Biochemist: The target is the cyclin-dependent kinases regulatory subunit from Kickxellaceae.

Target: MMAMKNDKGADGKGRALPGAKPVDTRPKLTFEEQRILDISKYAGDIYYSERYSDDEFEYRHVSMPDGLRRYLPAPPRIMEEIEWRSLGVQQSAGWEHYMVHVPEPHVLLFKRAKNTPQIKYPFRLR

Starting nanobody, numbered sequentially: QVQLVESGGGLVQPGRSLRLSCAASGYTFIIWLMAWYRQAPGKQRELVASITIGGTTVYADSVKGRFTISRDNGKNTVYLQMNSLKPEDTAVYYCNVLFGEYWGQGTQVTVSS

The predicted pose of the binder on its target:
């Protein structure tokens, strides 16, 4: 809840008391603070496709839900690993964002060398 | 072997300070988000503070101004400096990474006269 005025005070019309400034008790969130909260809320909705491979690489796509799309780079571009991990993508090591999917930029295209070692973590990685 | 190990808890008098540490060992990539949670008896686990690799922090209202979260990115280690401790800060404190489902044993903090 927010600071709601309630009491009629000296001015029964519901206005703030004379000489008082309203106190906003709700913190304003920065863009980065909102991102942390949105990832907490929406990371479970990130879709991780099945993998496809050729002779050298395996591939997958990762689809970002509506609640996280505002955090994608605008205009769309290839992201470094720390950047796409900072969107809440929780996949194992070795994946490279290698191509922008122009018709659907929220679909992130990844590749990884087929011989990448897999490490088991105490948290879920896809 | 990948592990999360909390330390630094103890019994202290109100108004005193403690510093918690949590090392995330065995990771092959930098952990972009690290956090401290706490759980008091009979209550649900609640977020205390979180910090990104770039230093952006979020604090629970009940600890803002008294607690400071920090991290050493090279060691994947997160710290919680707890000043002006109150009895209501009594809880088991847990570290967590990446909103993960893993919860270790935590470290007990007890604030009592």

Structural biologist: Every structure and outcome here is computed, with no measurement behind it.

Biochemist: How would you characterise the impact of G26K+T28W on the bound state?

Structural biologist: It is predicted to be destabilised. In the binder's CDR1, Gly26 has no steady contact, while Thr28 touches target Ile119 and hydrogen-bonds to Tyr121. The variant has no reliable pose. Tryptophan may crowd that spot, but either replacement could be responsible.

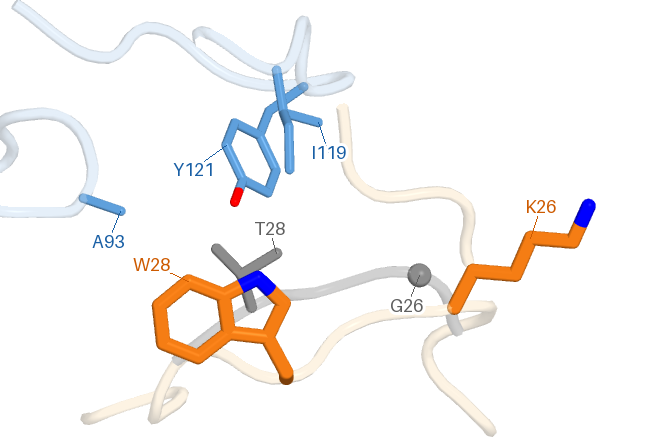
G26K+T28W overlaid on the earlier pose near target Ala93, Ile119 and Tyr121, with old side chains gray, new ones orange and target residues blue. Here and below, any dashes link polar atoms that lie close in one sampled model; the text goes by what most predictions agree on, which may be fewer bonds.

Biochemist: Is binding preserved, improved or reduced following I30A+T56N+Y102I?

Structural biologist: Reduced, in the prediction, so the starting design remains our reference, the best so far. Binder Ile30 grazes target Ile82, Thr56 meets Glu32 and Ile36, and Tyr102 rests on Pro122. Each replacement plausibly gives up nonpolar contact, but without a dependable pose I cannot separate them.

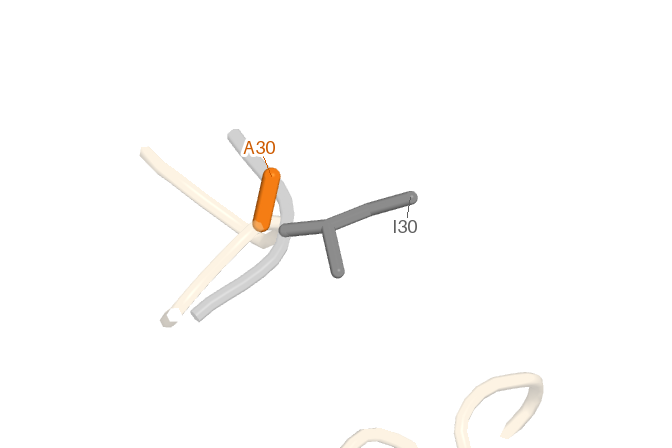
I30A overlaid on the earlier pose, with no target residue close enough to draw.

Biochemist: Would F29Y make this binder worse or better?

Structural biologist: Far better, as modelled, and it becomes the reference. Phe29 in CDR1 lies among target Arg85, Tyr121, Phe123 and Leu125; tyrosine exchanges Phe123 for Ala93. Binder Ile30, Trp32 and Leu98 gain contacts with target Glu81, Arg35 and Gln90, respectively, although Trp32 loses its hydrogen bond to Arg85 and Val97 leaves Phe123. The new hydroxyl shows no hydrogen bond, so the benefit may come from the interface resettling.

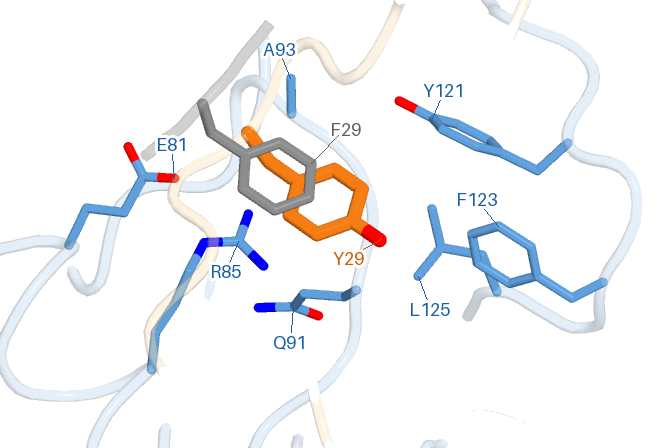
F29Y with target Arg85, Ala93, Tyr121, Phe123 and Leu125.

Biochemist: Does the F99P variant bind less or more avidly than the reference?

Structural biologist: Far less avidly, by prediction, with no trustworthy pose. Phe99 in CDR3 covers Ile36, Ile39 and Ser40 on a target helix. Proline offers less surface, restricts the loop and lacks a backbone NH, any of which could matter.

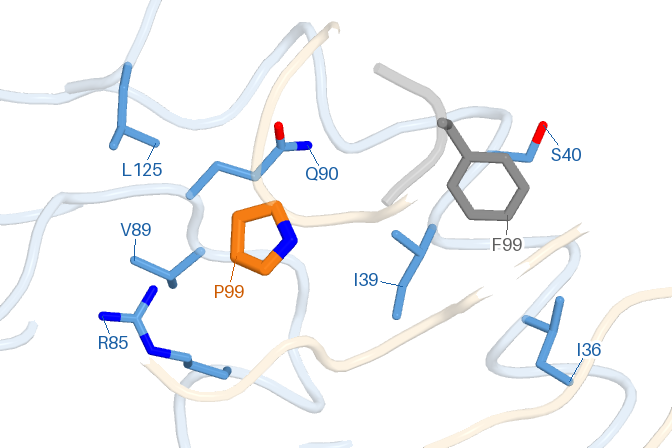
F99P overlaid on the earlier pose near target Ile36, Ile39 and Ser40.

Biochemist: Does Y29L+S50L+I53R weaken binding?

Structural biologist: Yes, the predicted loss is large. Besides changing Tyr29, this step alters two CDR2 residues: Ser50, which brushes target Ile36, and Ile53, which leans on Ile82. No convincing pose emerges. A charge beside Ile82 is one suspect, though it is not tested alone here.

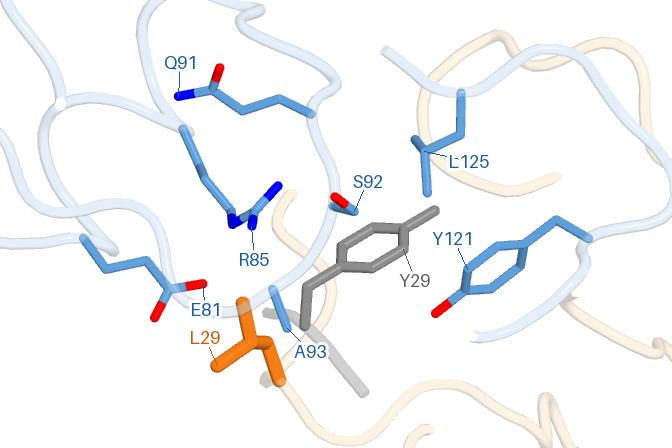
Y29L overlaid on the earlier pose near target Arg85, Ala93, Tyr121 and Leu125.

Biochemist: Is L33Q an upgrade?

Structural biologist: No, a large predicted downgrade, leaving the pose uncertain. Leu33 in CDR1 sits against target Ile36, and a polar amide is probably a poor partner for that hydrocarbon side chain.

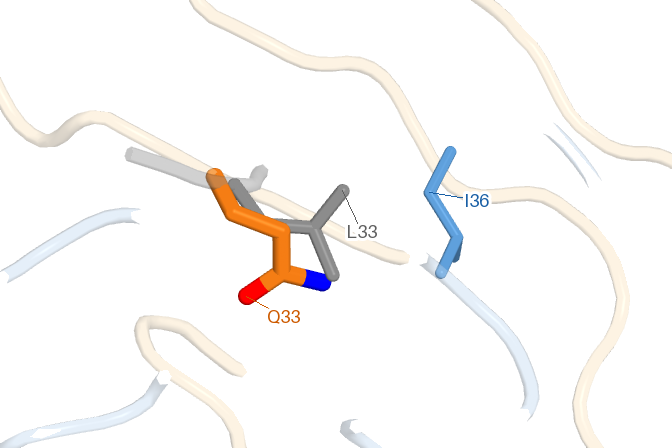
L33Q beside target Ile36.

Biochemist: What does Y27E do to the bound state?

Structural biologist: It greatly destabilises the modelled complex. Tyr27 in CDR1 contacts the target's aromatic Tyr121 and Phe123. Glutamate touches Ile119 and Tyr121 and hydrogen-bonds to the latter, but leaves Phe123. The pose shifts, binder Val2 loses Tyr121, and Thr28 loses both Ile119 and its backbone bond to Tyr121. One new hydrogen bond apparently cannot replace the ring.

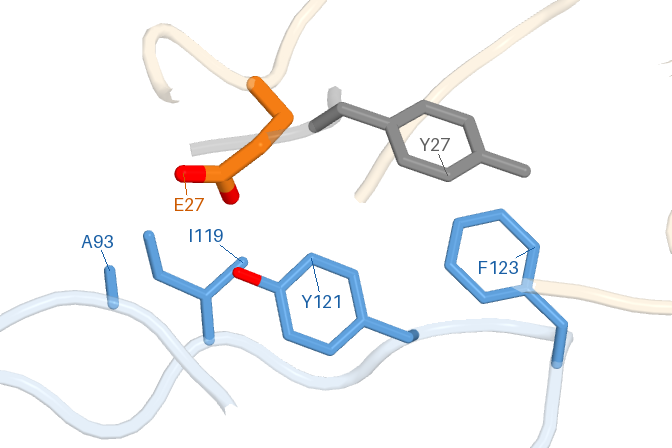
Y27E with target Ile119, Tyr121 and Phe123.

Biochemist: Is binding preserved, improved or reduced with Y29R+I30F+I53L?

Structural biologist: Sharply reduced, according to the prediction, with no reliable pose. Binder Ile30 and Ile53 both contact target Ile82, and Ile30 also reaches Glu81. Arginine at 29 would bring positive charge near target Arg85, and phenylalanine at 30 adds bulk, but neither effect is isolated.

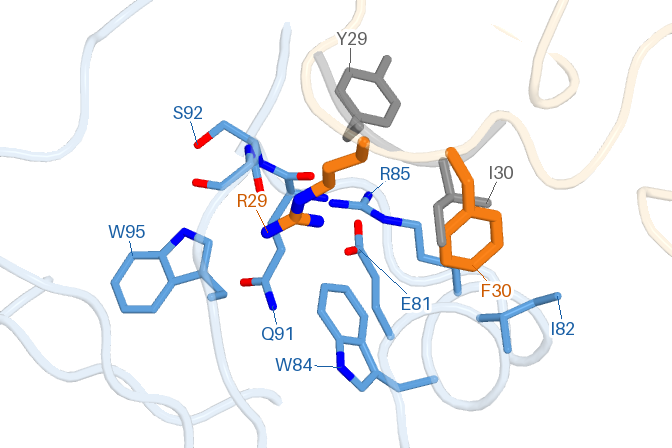
Y29R+I30F overlaid on the earlier pose near target Glu81, Ile82, Arg85 and Ala93.

Biochemist: Would L98N+F99I make the binder worse or better?

Structural biologist: Better, in the model, and both CDR3 replacements carry forward. Asn98 gives up leucine's packing against target Gln90 but retains the backbone hydrogen bond. Ile99 keeps Ile39 and Ser40, drops Ile36, and adds its own backbone bond to Gln90. Binder Trp32 regains its bond to the backbone of target Arg85. Those bonds may outweigh the losses in CDR1, where Tyr27 and Thr28 loosen from target Tyr121 and Tyr29 leaves Ala93.

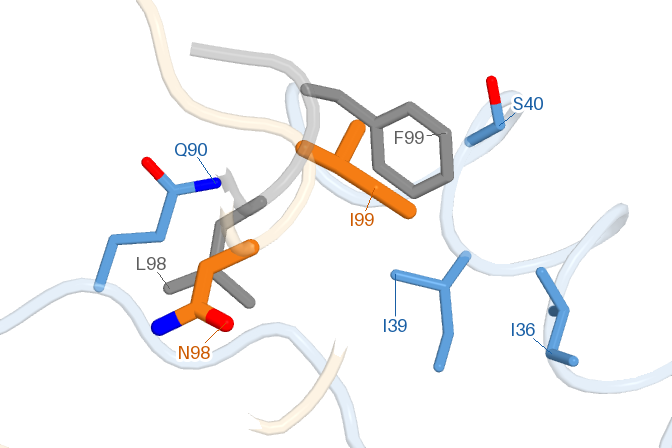
L98N+F99I with target Ile36, Ile39, Ser40 and Gln90.

Biochemist: Does Y29L+S50M+I53L bind less or more avidly?

Structural biologist: More avidly, by prediction, making it the new reference. Leu29 keeps target Arg85, Tyr121 and Leu125, recovers Ala93 and forms a backbone hydrogen bond to Tyr121. Binder Tyr27 and Thr28 recover their packing and backbone bond with Tyr121 too. Met50 reaches target Ile36 and Leu37, nonpolar partners that suit it, whereas Leu53 only skims Ile82. The credit belongs to the set, but Y29L and I53L, both seen in earlier losing combinations, are evidently tolerated here.

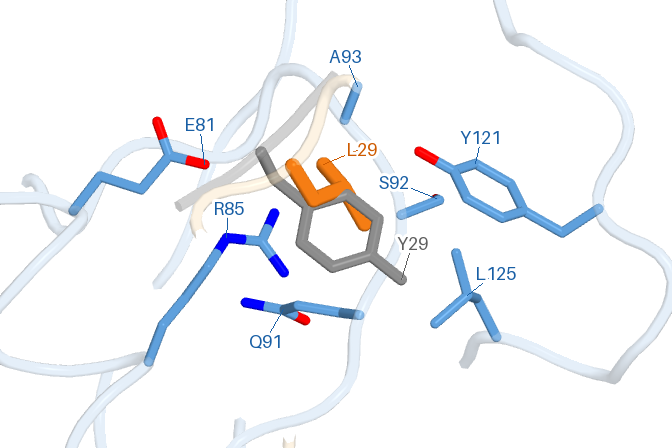
Y29L with target Arg85, Ala93, Tyr121 and Leu125.

Biochemist: Does Y27L+I99Y weaken binding?

Structural biologist: Yes, it is expected to weaken it greatly, and the pose changes. Leu27 has no steady contact where tyrosine met target Tyr121 and Phe123. Tyr99 touches target Ile39, Arg85, Gly88 and Gln90, but leaves Ser40, and its backbone bond moves from Gln90 to Arg85. Its extra neighbours seem not to compensate for the lost anchors.

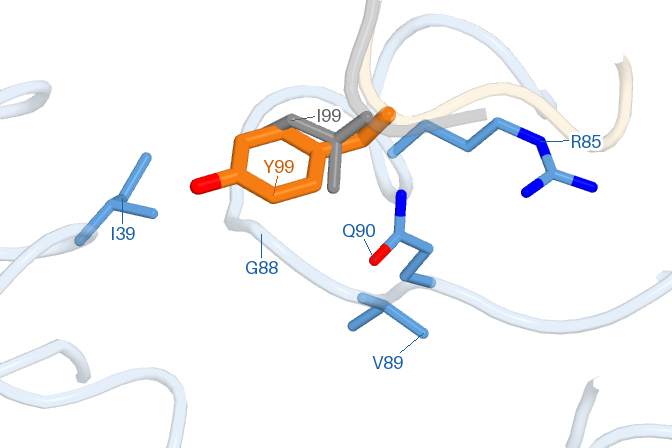
I99Y near target Ile39, Arg85, Gly88 and Gln90, with the old binder overlaid on the new pose.

Biochemist: Is W32F an upgrade?

Structural biologist: No, a predicted downgrade. In CDR1, phenylalanine keeps tryptophan's contacts with target Ile39, Arg85 and Ser86 and adds Gly88. Binder Ile30 takes over from Leu29 against Arg85, and Met50 gains Ser40. But the hydrogen bond to the Arg85 backbone disappears along with the indole NH, which is the likely cost.

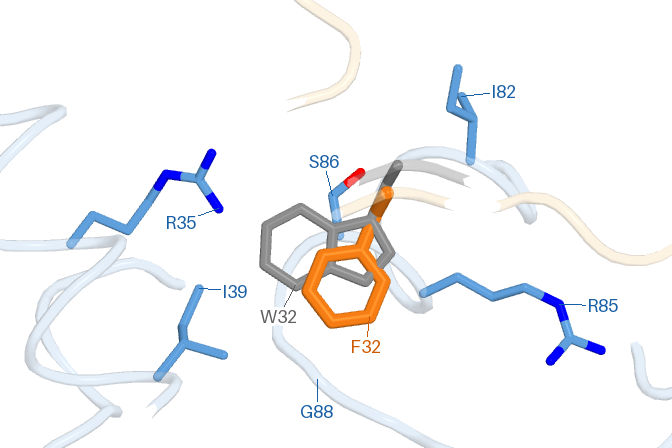
W32F with target Ile39, Arg85, Ser86 and Gly88.

Biochemist: How does T56R affect the bound state?

Structural biologist: It is strongly destabilised in the model, with no dependable pose. Thr56 in CDR2 sits against target Glu32 and Ile36. Arginine might seem a natural partner for the glutamate, but the site may have room only for a compact residue.

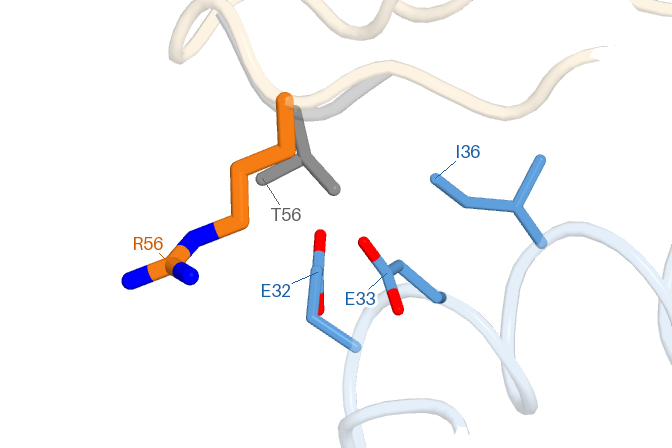
T56R overlaid on the earlier pose near target Glu32, Glu33 and Ile36.

Biochemist: Is binding preserved, improved or reduced after L53R?

Structural biologist: Predicted binding is greatly reduced, and the pose becomes uncertain. Binder Leu53 hardly meets target Ile82, so lost contact explains little. The long, charged side chain may itself be unwelcome, which would also fit the earlier step containing I53R.

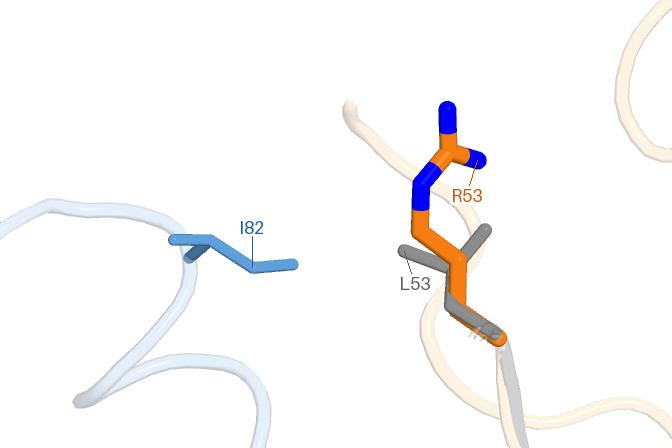
L53R overlaid on the earlier pose near target Ile82.

Biochemist: Would Y27H+I99H+Y102V be worse or better?

Structural biologist: Far worse, as computed. His99 and Val102 keep their predecessors' contacts, the latter with target Pro122 and Phe123. His27, however, loses Phe123 and only grazes Tyr121. Binder Thr28 and Leu29 lose their backbone bonds to Tyr121, and Leu33 leaves target Ile36. That points towards position 27, without proving it.

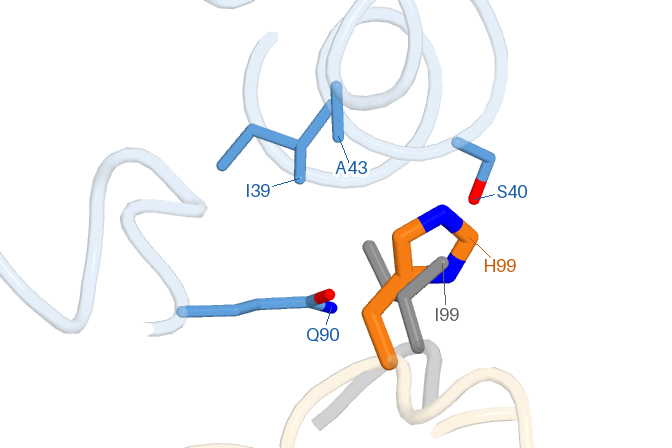
I99H with target Ile39, Ser40 and Gln90.

Biochemist: Does W32H+T56R+N98S bind less or more avidly?

Structural biologist: Far less avidly, the prediction says, with no credible pose. Histidine shrinks the ring facing target Ile39, Arg85 and Ser86, and serine replaces a residue whose backbone bonds to target Gln90. T56R already does great damage alone, so this says little about the other two.

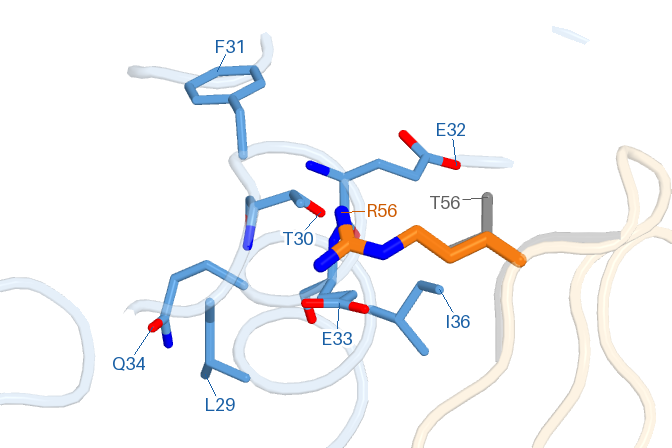
T56R overlaid on the earlier pose near target Glu32, Glu33 and Ile36.

Biochemist: Which design comes out best overall?

Structural biologist: The one carrying F29L+S50M+I53L+L98N+F99I relative to the start. Its predicted binding is far better and its interface is confidently modelled, although framework Lys64 lies near the like-charged target Arg26.

Final sequence: QVQLVESGGGLVQPGRSLRLSCAASGYTLIIWLMAWYRQAPGKQRELVAMITLGGTTVYADSVKGRFTISRDNGKNTVYLQMNSLKPEDTAVYYCNVNIGEYWGQGTQVTVSS

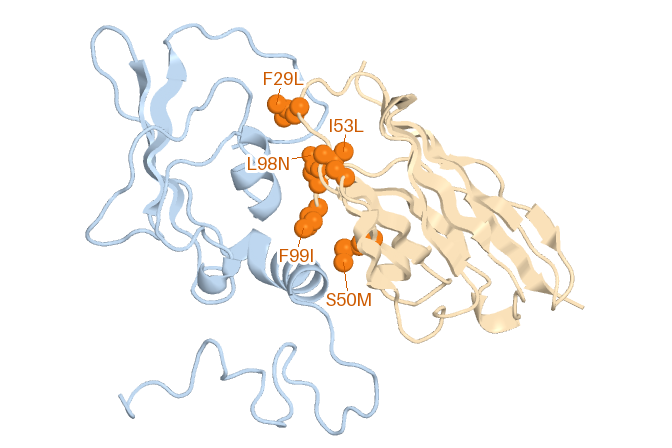
The final complex, with the target pale blue, the binder pale orange and side chains that differ from the start as orange spheres.

Biochemist: What does this target want from a binder?

Structural biologist: The predictions favor nonpolar packing secured by backbone hydrogen bonds. Against the target's loop from Ile119 to Leu125, they favor binder Tyr27, Thr28, and leucine or tyrosine at 29, with the backbones of Thr28 and Leu29 bonding to Tyr121. Binder Trp32 supplies both a broad ring and a bond to the target's Arg85 backbone.

Around target Ile36 and Leu37, they favor hydrophobic Leu33, compact Thr56 and, as part of a combination, Met50. In CDR3, the Asn98 and Ile99 pair holds target Gln90 through its backbone, while Ile99 covers Ile39 and Ser40.

They disfavor arginine at binder positions 53 and 56, glutamine at 33, proline at 99 and phenylalanine at 32. Every variant that replaces Tyr27 also fares far worse in the predictions, even when it adds a hydrogen bond.